The target is a response regulator from Pseudomonadota, possibly just one domain of it.

Target sequence: MVLDDDPFVTDLVSRELRNASYRIRVANDVDAAFELLTCHQVGVVLSDQSMPKLTGTEFLGRVKQLYPQTVRLLFSAYRNFELATAAINLGAVHHFLTKPWNPNELNQLIAQAFTTHARMAWRSPACSNELALSLCRKAPTS

Starting nanobody, numbered sequentially along the chain: QVQLVETGGGLVQPGGSLRLSCTASGFPIKNHIMTWYRQAPGKQRELVAVITRKGNPTNYTDSVRGRFTISRDNTKNMVYLQMNSLKPEDTAVYYCNVFTSKSWGQGTQVTVSS

In silico complex, binder last:
């Protein structure tokens, strides 16, 4: 999943990843992003840092508590070594990428993140795709 | 004047049950993802449960999964937390909030003690 409040950024990332072997889901606000996490099996979240309501690090901290097997990536407009180091040391973020980005670095980072997710899911088989689908099937017709 | 008031806390024995209520005033909860947090003495506030705007799906931290149930009634502007099989580790002040809010109410004390 890609979370950024700028639709131009999410559209550009989706185009750069269009030939990838994984599904791209886009969210332009933290509430929409969180609802996607509850309804879908999301292995990787790439979240912008500078957003209304919650920062990326605040949002990803909440993702960690509820979706510990989702790989959490931070996407920032400026290289911020102190921010990235603090977020990684607190365990809120697995990895960090700067804007503007190199498309090859983005592709490699996402591929590595899915490898990490597969290892985490393999170690915790009780957190299967069936559980996520079951939760979404419980959504009532209006 | 936007307000969230938590009620229903108390003292219970291990294995007991409590139902917490959260009453919202000054805004309709129907447009918000709602949460329960808890804070044990000397610890940071932790997220416990979350419920989507339509009431499904829900999610929980691993420590309460299968024991706690979050629900909402948008017509009454209320959120609930049904807590079953309570353990001493569940002792905390429980807070209701909007998912994106950083402002906190008074909370309601839950104490699980033999």
């Amino acid at each position: 999943m890609v979370l950024d409040d700028d639709p131009f950024v999410t559209d550009l990332v989706s185009r750069e990843l269009r030939n990838a072997s994984y599904r791209i889901r886009v969210a332009n606000d933290v509430d929409a992003a969180f609802e996607l996490l509850t309804c879908h099996q999301v292995g990787v979240v790439l979240s912008d840092q500078s957003m209304p309501k919650l920062t990326g690090t605040e949002f990803l901290g909440r993702v960690k508590q509820l979706y510990p097997q989702t790989v959490r990536l931070l996407f920032s407009a400026y290289r911020n070594f102190e921010l990235a180091t603090a977020a990684i040391n607190l365990g809120a973020v697995h990895h960090f990428l700067t804007k503007p980005w190199n498309p090859n670095e983005l592709n490699q980072l996402i591929a590595q993140a899915f490898t990490t997710h597969a290892r985490m899911a393999w170690r915790s088989p009780a957190c299967s795709n069936e559980l996520a689908l079951s939760l979404c099937r419980k959504a009532p017709t209006s | 004047q936007v307000q969230l008031v938590e009620t229903g806390g108390g003292l219970v024995q291990p294995g007991g049950s409590l139902r917490l209520s959260c009453t919202a005033s000054g805004f309709p909860i129907k447009n918000h993802i709602m949460t329960w947090y808890r804070q044990a003495p000397g610890k940071q506030r932790e997220l416990v449960a979350v419920i989507t705007r339509k009431g499904n799906p829900t999610n929980y931290t691993d420590s309460v999964r299968g024991r706690f149930t979050i629900s909402r009634d948008n017509t009454k502007n209320m959120v609930y937390l049904q807590m079953n099989s309570l353990k001493p580790e569940d002792t905390a002040v429980y807070y209701c909030n909007v998912f994106t809010s950083k402002s906190w109410g008074q909370g309601t004390q839950v104490t699980v003690s033999s």

All structures and binding effects here are model predictions, and experiments might show something different.

The first design made the mutation F99Y in the binder's CDR3, and predicted binding was much weaker. Phe99 had packed against the target's Phe34, Phe59 and Arg62, with its backbone hydrogen bonded to Arg62. With tyrosine, the complex could not be modelled reliably. Tyrosine adds only a hydroxyl, so this largely hydrophobic site probably had no room or partner for a polar group.

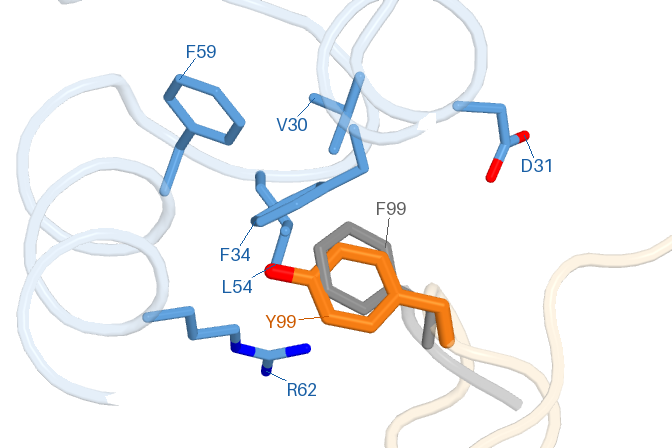
F99Y near the target's Phe34, Phe59 and Arg62, with the old side chain in gray, the new one in orange and target residues in blue. In every panel, a dashed line is a polar contact in that particular model; only those that persist from model to model count as bonds in the text.

S101E, also in CDR3, left computed binding about the same. Serine had only grazed the target's Arg62, and glutamate did likewise, forming no salt bridge despite its opposite charge. The binder's Thr100 picked up a contact with the target's Leu54, but the starting sequence remained the baseline.

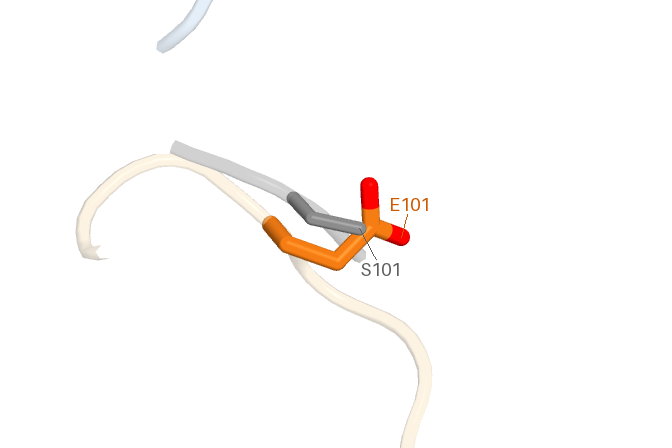
S101E, with no target residue close enough to draw.

With P57R in CDR2, predicted binding was stronger. Proline had rested against the target's Thr38 and Cys39. Arginine kept both contacts and added a hydrogen bond to the backbone of Thr38, which proline has no donor to make, while the binder's Lys102 gained packing against the target's Glu58. A long, flexible donor seemed to suit this end of the target helix, and the design became the baseline.

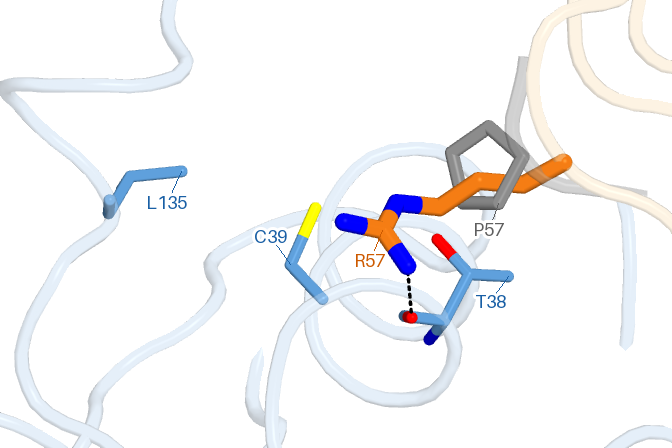
P57R with the target's Thr38, Cys39 and Leu135.

Computed binding went down with V50T in CDR2. Valine had packed against the target's Phe34 and Leu66, whereas the threonine design had no dependable pose. The two side chains are nearly the same shape, so the likely cost was putting a hydroxyl against two hydrophobic residues. Valine stayed in the baseline.

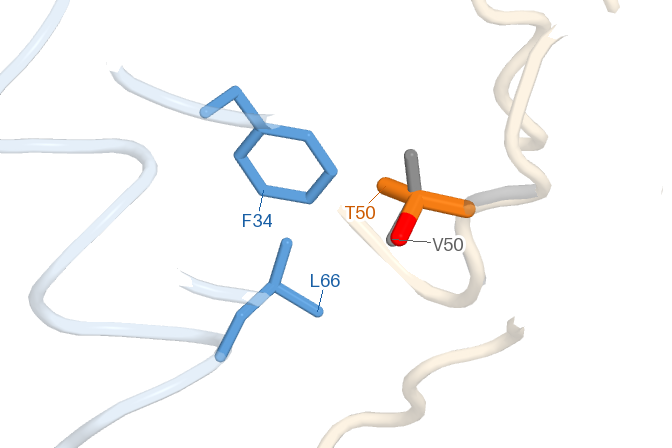
V50T laid onto the earlier design's pose, beside the target's Phe34 and Leu66.

F99R was computed to be highly unfavorable. In place of the phenyl ring's contacts with the target's Phe34, Phe59 and Arg62, the model offered no clear binding arrangement. Arginine would bring a positive charge into a nonpolar site, right beside the like charge of Arg62, which plausibly explains the loss.

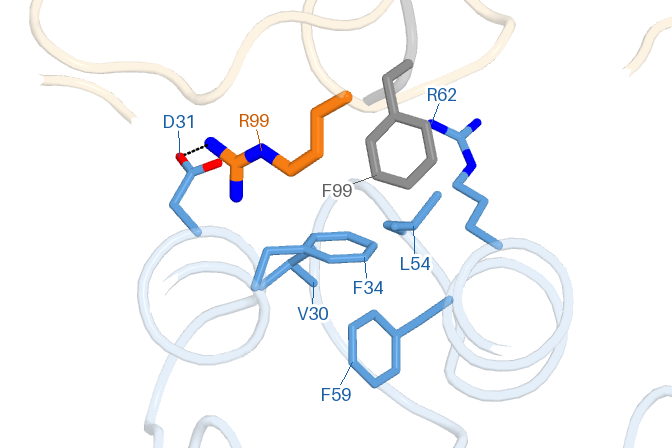
F99R among the target's Val30, Phe34, Leu54, Phe59 and Arg62.

The next design carried R57W, and its predicted binding was weaker than the baseline's. Tryptophan still lay against the target's Thr38 and Cys39, but the hydrogen bond to the Thr38 backbone disappeared, as did a contact between the binder's Thr61 and the target's Gln65. Extra bulk apparently could not replace arginine's reach and polar tip, so Arg57 was kept.

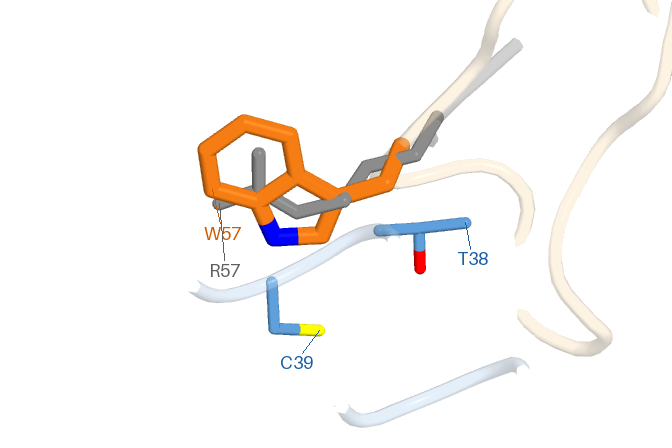
R57W next to the target's Thr38 and Cys39.

I33K, in CDR1, sent computed binding sharply down. Isoleucine had packed against the target's Asp31, Phe34 and Glu35. Two acidic neighbors might seem to invite a lysine, yet the model could not place this design with confidence. Hydrophobic cover for Phe34 probably mattered more than any possible charge pairing.

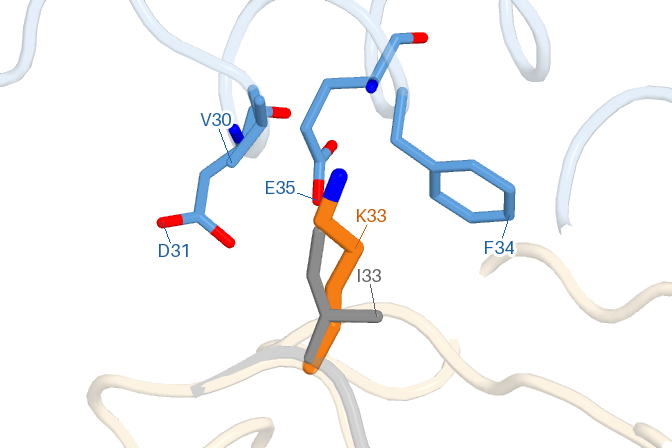
I33K laid onto the earlier design's pose, with the target's Asp31, Phe34 and Glu35.

K102H in CDR3 was computed to be favorable. Lysine had packed against the target's Glu58 and formed a salt bridge with it. Histidine kept the packing and made a hydrogen bond instead, and the binder's Phe99 gained a contact with the target's Leu54. A compact ring may have let the loop settle more closely, making the salt bridge dispensable. His102 joined Arg57 in the baseline.

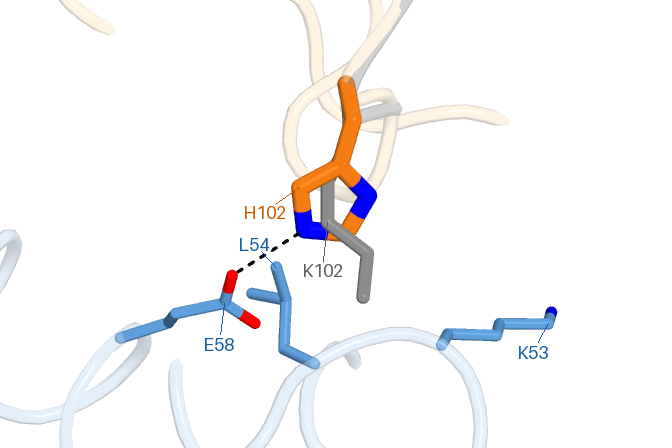
K102H with the target's Lys53, Leu54 and Glu58.

Predicted binding was essentially unchanged by I29V in CDR1. Neither isoleucine nor valine made a lasting contact with the target, so trimming a methyl group had little to act on. The baseline kept Ile29.

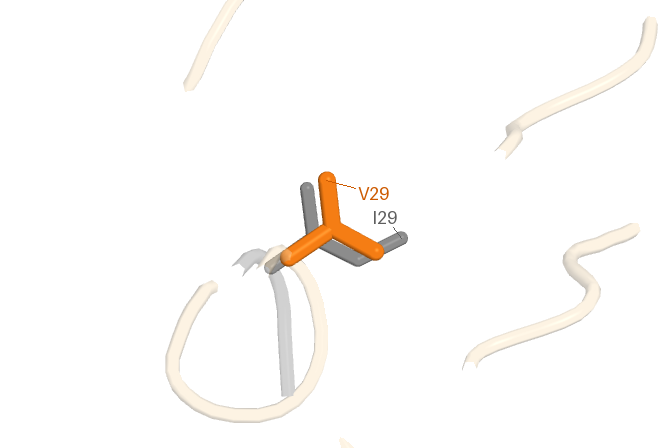
I29V, where no target residue is near enough to show.

F99Q made predicted binding far weaker. Glutamine kept the backbone hydrogen bond to the target's Arg62, added another to that residue and packed against Val30 and Phe34, but it gave up phenylalanine's packing against Leu54, Phe59 and Arg62. Elsewhere, the binder's His32 and the backbone of its Ile33 gained hydrogen bonds to the target's Asp31. Meanwhile, the binder's Val50, Thr100 and His102 lost their packing against the target's Phe34, Leu54 and Glu58, respectively. The new polar contacts apparently could not make up for the missing nonpolar ring, in line with the tyrosine and arginine results.

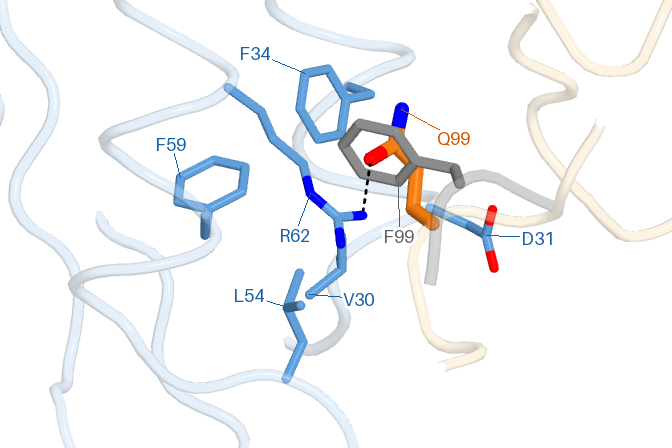
F99Q surrounded by the target's Val30, Asp31, Phe34, Leu54, Phe59 and Arg62.

T52D+T100Y changed CDR2 and CDR3 together, and computed binding fell steeply. Thr52 had packed against the target's Glu35 and Thr38, and Thr100 against its Lys53 and Leu54. The double mutant yielded no trustworthy pose. Aspartate may have repelled Glu35, or tyrosine may have been too large for its space, but neither mutation was tested alone. Both threonines stayed.

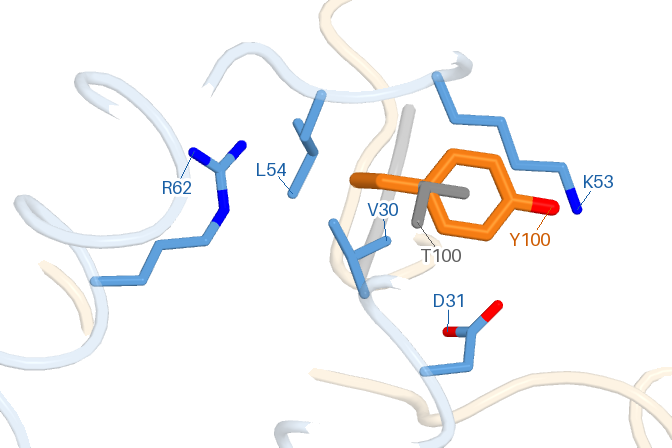
T100Y laid onto the earlier design's pose, near the target's Lys53, Leu54 and Arg62.

For H102E, predicted binding was much weaker. Histidine had hydrogen bonded to the target's Glu58 and packed against it, while with glutamate the binder's placement became uncertain. Lysine and histidine can both donate a hydrogen bond to that carboxylate, whereas a second carboxylate would be expected to repel it.

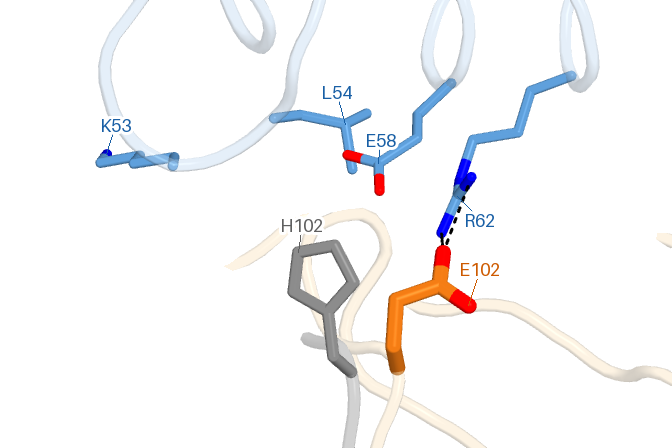
H102E alongside the target's Lys53, Leu54, Glu58 and Arg62.

Computed binding went up with G55E in CDR2. Glycine had made no consistent contact, and glutamate only brushed the target's Lys138, while the binder's Arg53 lost its packing against the target's Glu35. A loose attraction to the lysine is possible, but the contacts do not really explain the gain. Glu55 was carried into the baseline.

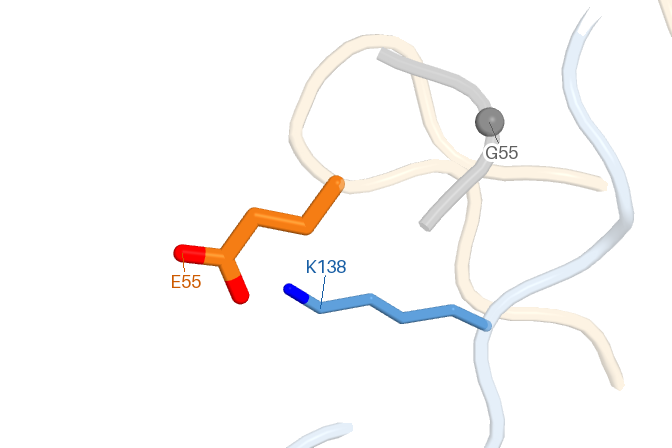
G55E and the target's Lys138, with the old binder laid onto the new pose.

I29V was tried again on this baseline and was computed to be roughly neutral. As before, neither side chain steadily engaged the target, and isoleucine was retained.

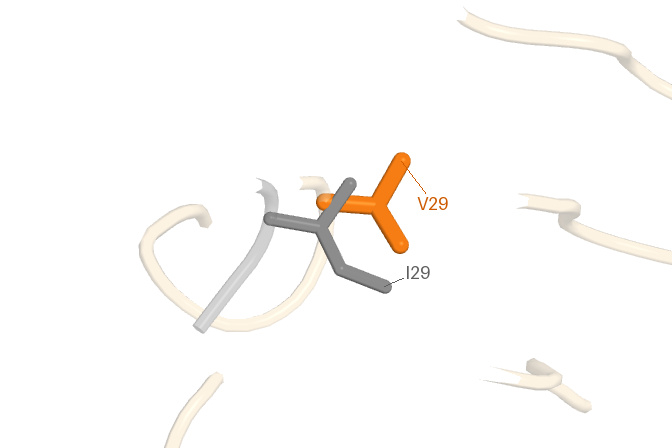
I29V, with no target residue within drawing distance.

V50A+N59G, both in CDR2, gave stronger predicted binding. Alanine kept valine's contact with the target's Phe34 but lost the one with Leu66. Asn59 had hydrogen bonded to the target's Tyr67 and the backbone of Leu66, and had packed against Tyr67, while glycine made only glancing contact with either. In the binder's framework, Leu47 traded a backbone hydrogen bond to the target's Gln65 for packing against it.

Smaller side chains may have allowed a better overall fit, but the mostly reduced contacts do not account for the improvement, and neither mutation can be credited alone. Unlike threonine, alanine did keep position 50 nonpolar. Both mutations were carried forward.

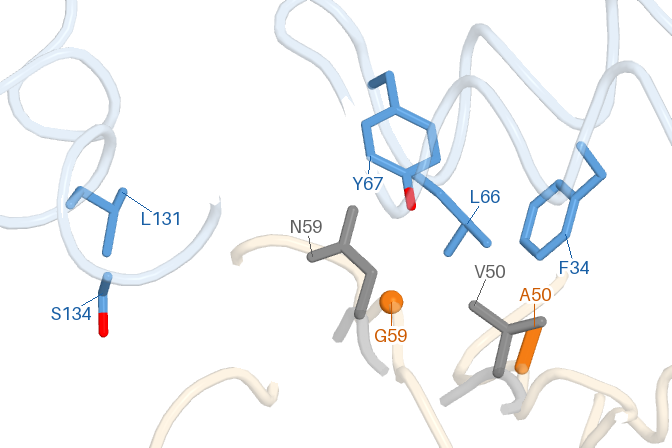
V50A+N59G with the target's Phe34, Leu66, Tyr67, Leu131 and Ser134.

The best design overall combined V50A+G55E+P57R+N59G+K102H. Its predicted binding was far stronger than the starting nanobody's, and its interface was modelled with moderate confidence.

Final sequence: QVQLVETGGGLVQPGGSLRLSCTASGFPIKNHIMTWYRQAPGKQRELVAAITRKENRTGYTDSVRGRFTISRDNTKNMVYLQMNSLKPEDTAVYYCNVFTSHSWGQGTQVTVSS

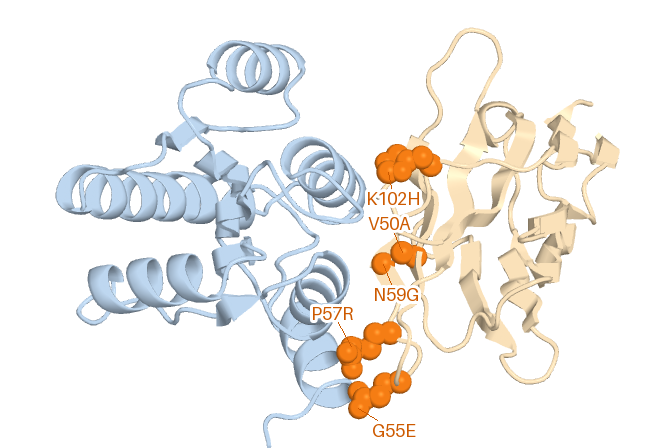
The whole final complex, with the target in pale blue, the binder in pale orange and side chains that differ from the start as orange spheres.

For this target, the predictions favor nonpolar cover around its Phe34. The binder's Phe99 was central, also reaching the target's Leu54, Phe59 and Arg62, and all three more polar replacements fared far worse. Binder position 33 favored isoleucine over lysine, and position 50 a small nonpolar side chain, either valine or, alongside Gly59, alanine.

Around that core, the predictions favor a hydrogen bond donor at binder position 102 facing the target's Glu58, with histidine preferred to lysine. Arginine did best at binder position 57, against the target's Thr38 and Cys39, although its hydrogen bond was absent from the final model. Glu55 was favored for unclear reasons, and positions 29 and 101 were indifferent to the mutations tried. The binder's Tyr37, Leu47 and Arg53 engaged the target's Arg62, Leu66 and Glu35, respectively, but were never varied. The changes to avoid, by these predictions, are polar or charged groups at binder positions 33, 50 and 99, an acid at 102, tryptophan at 57, and Asp52 paired with Tyr100.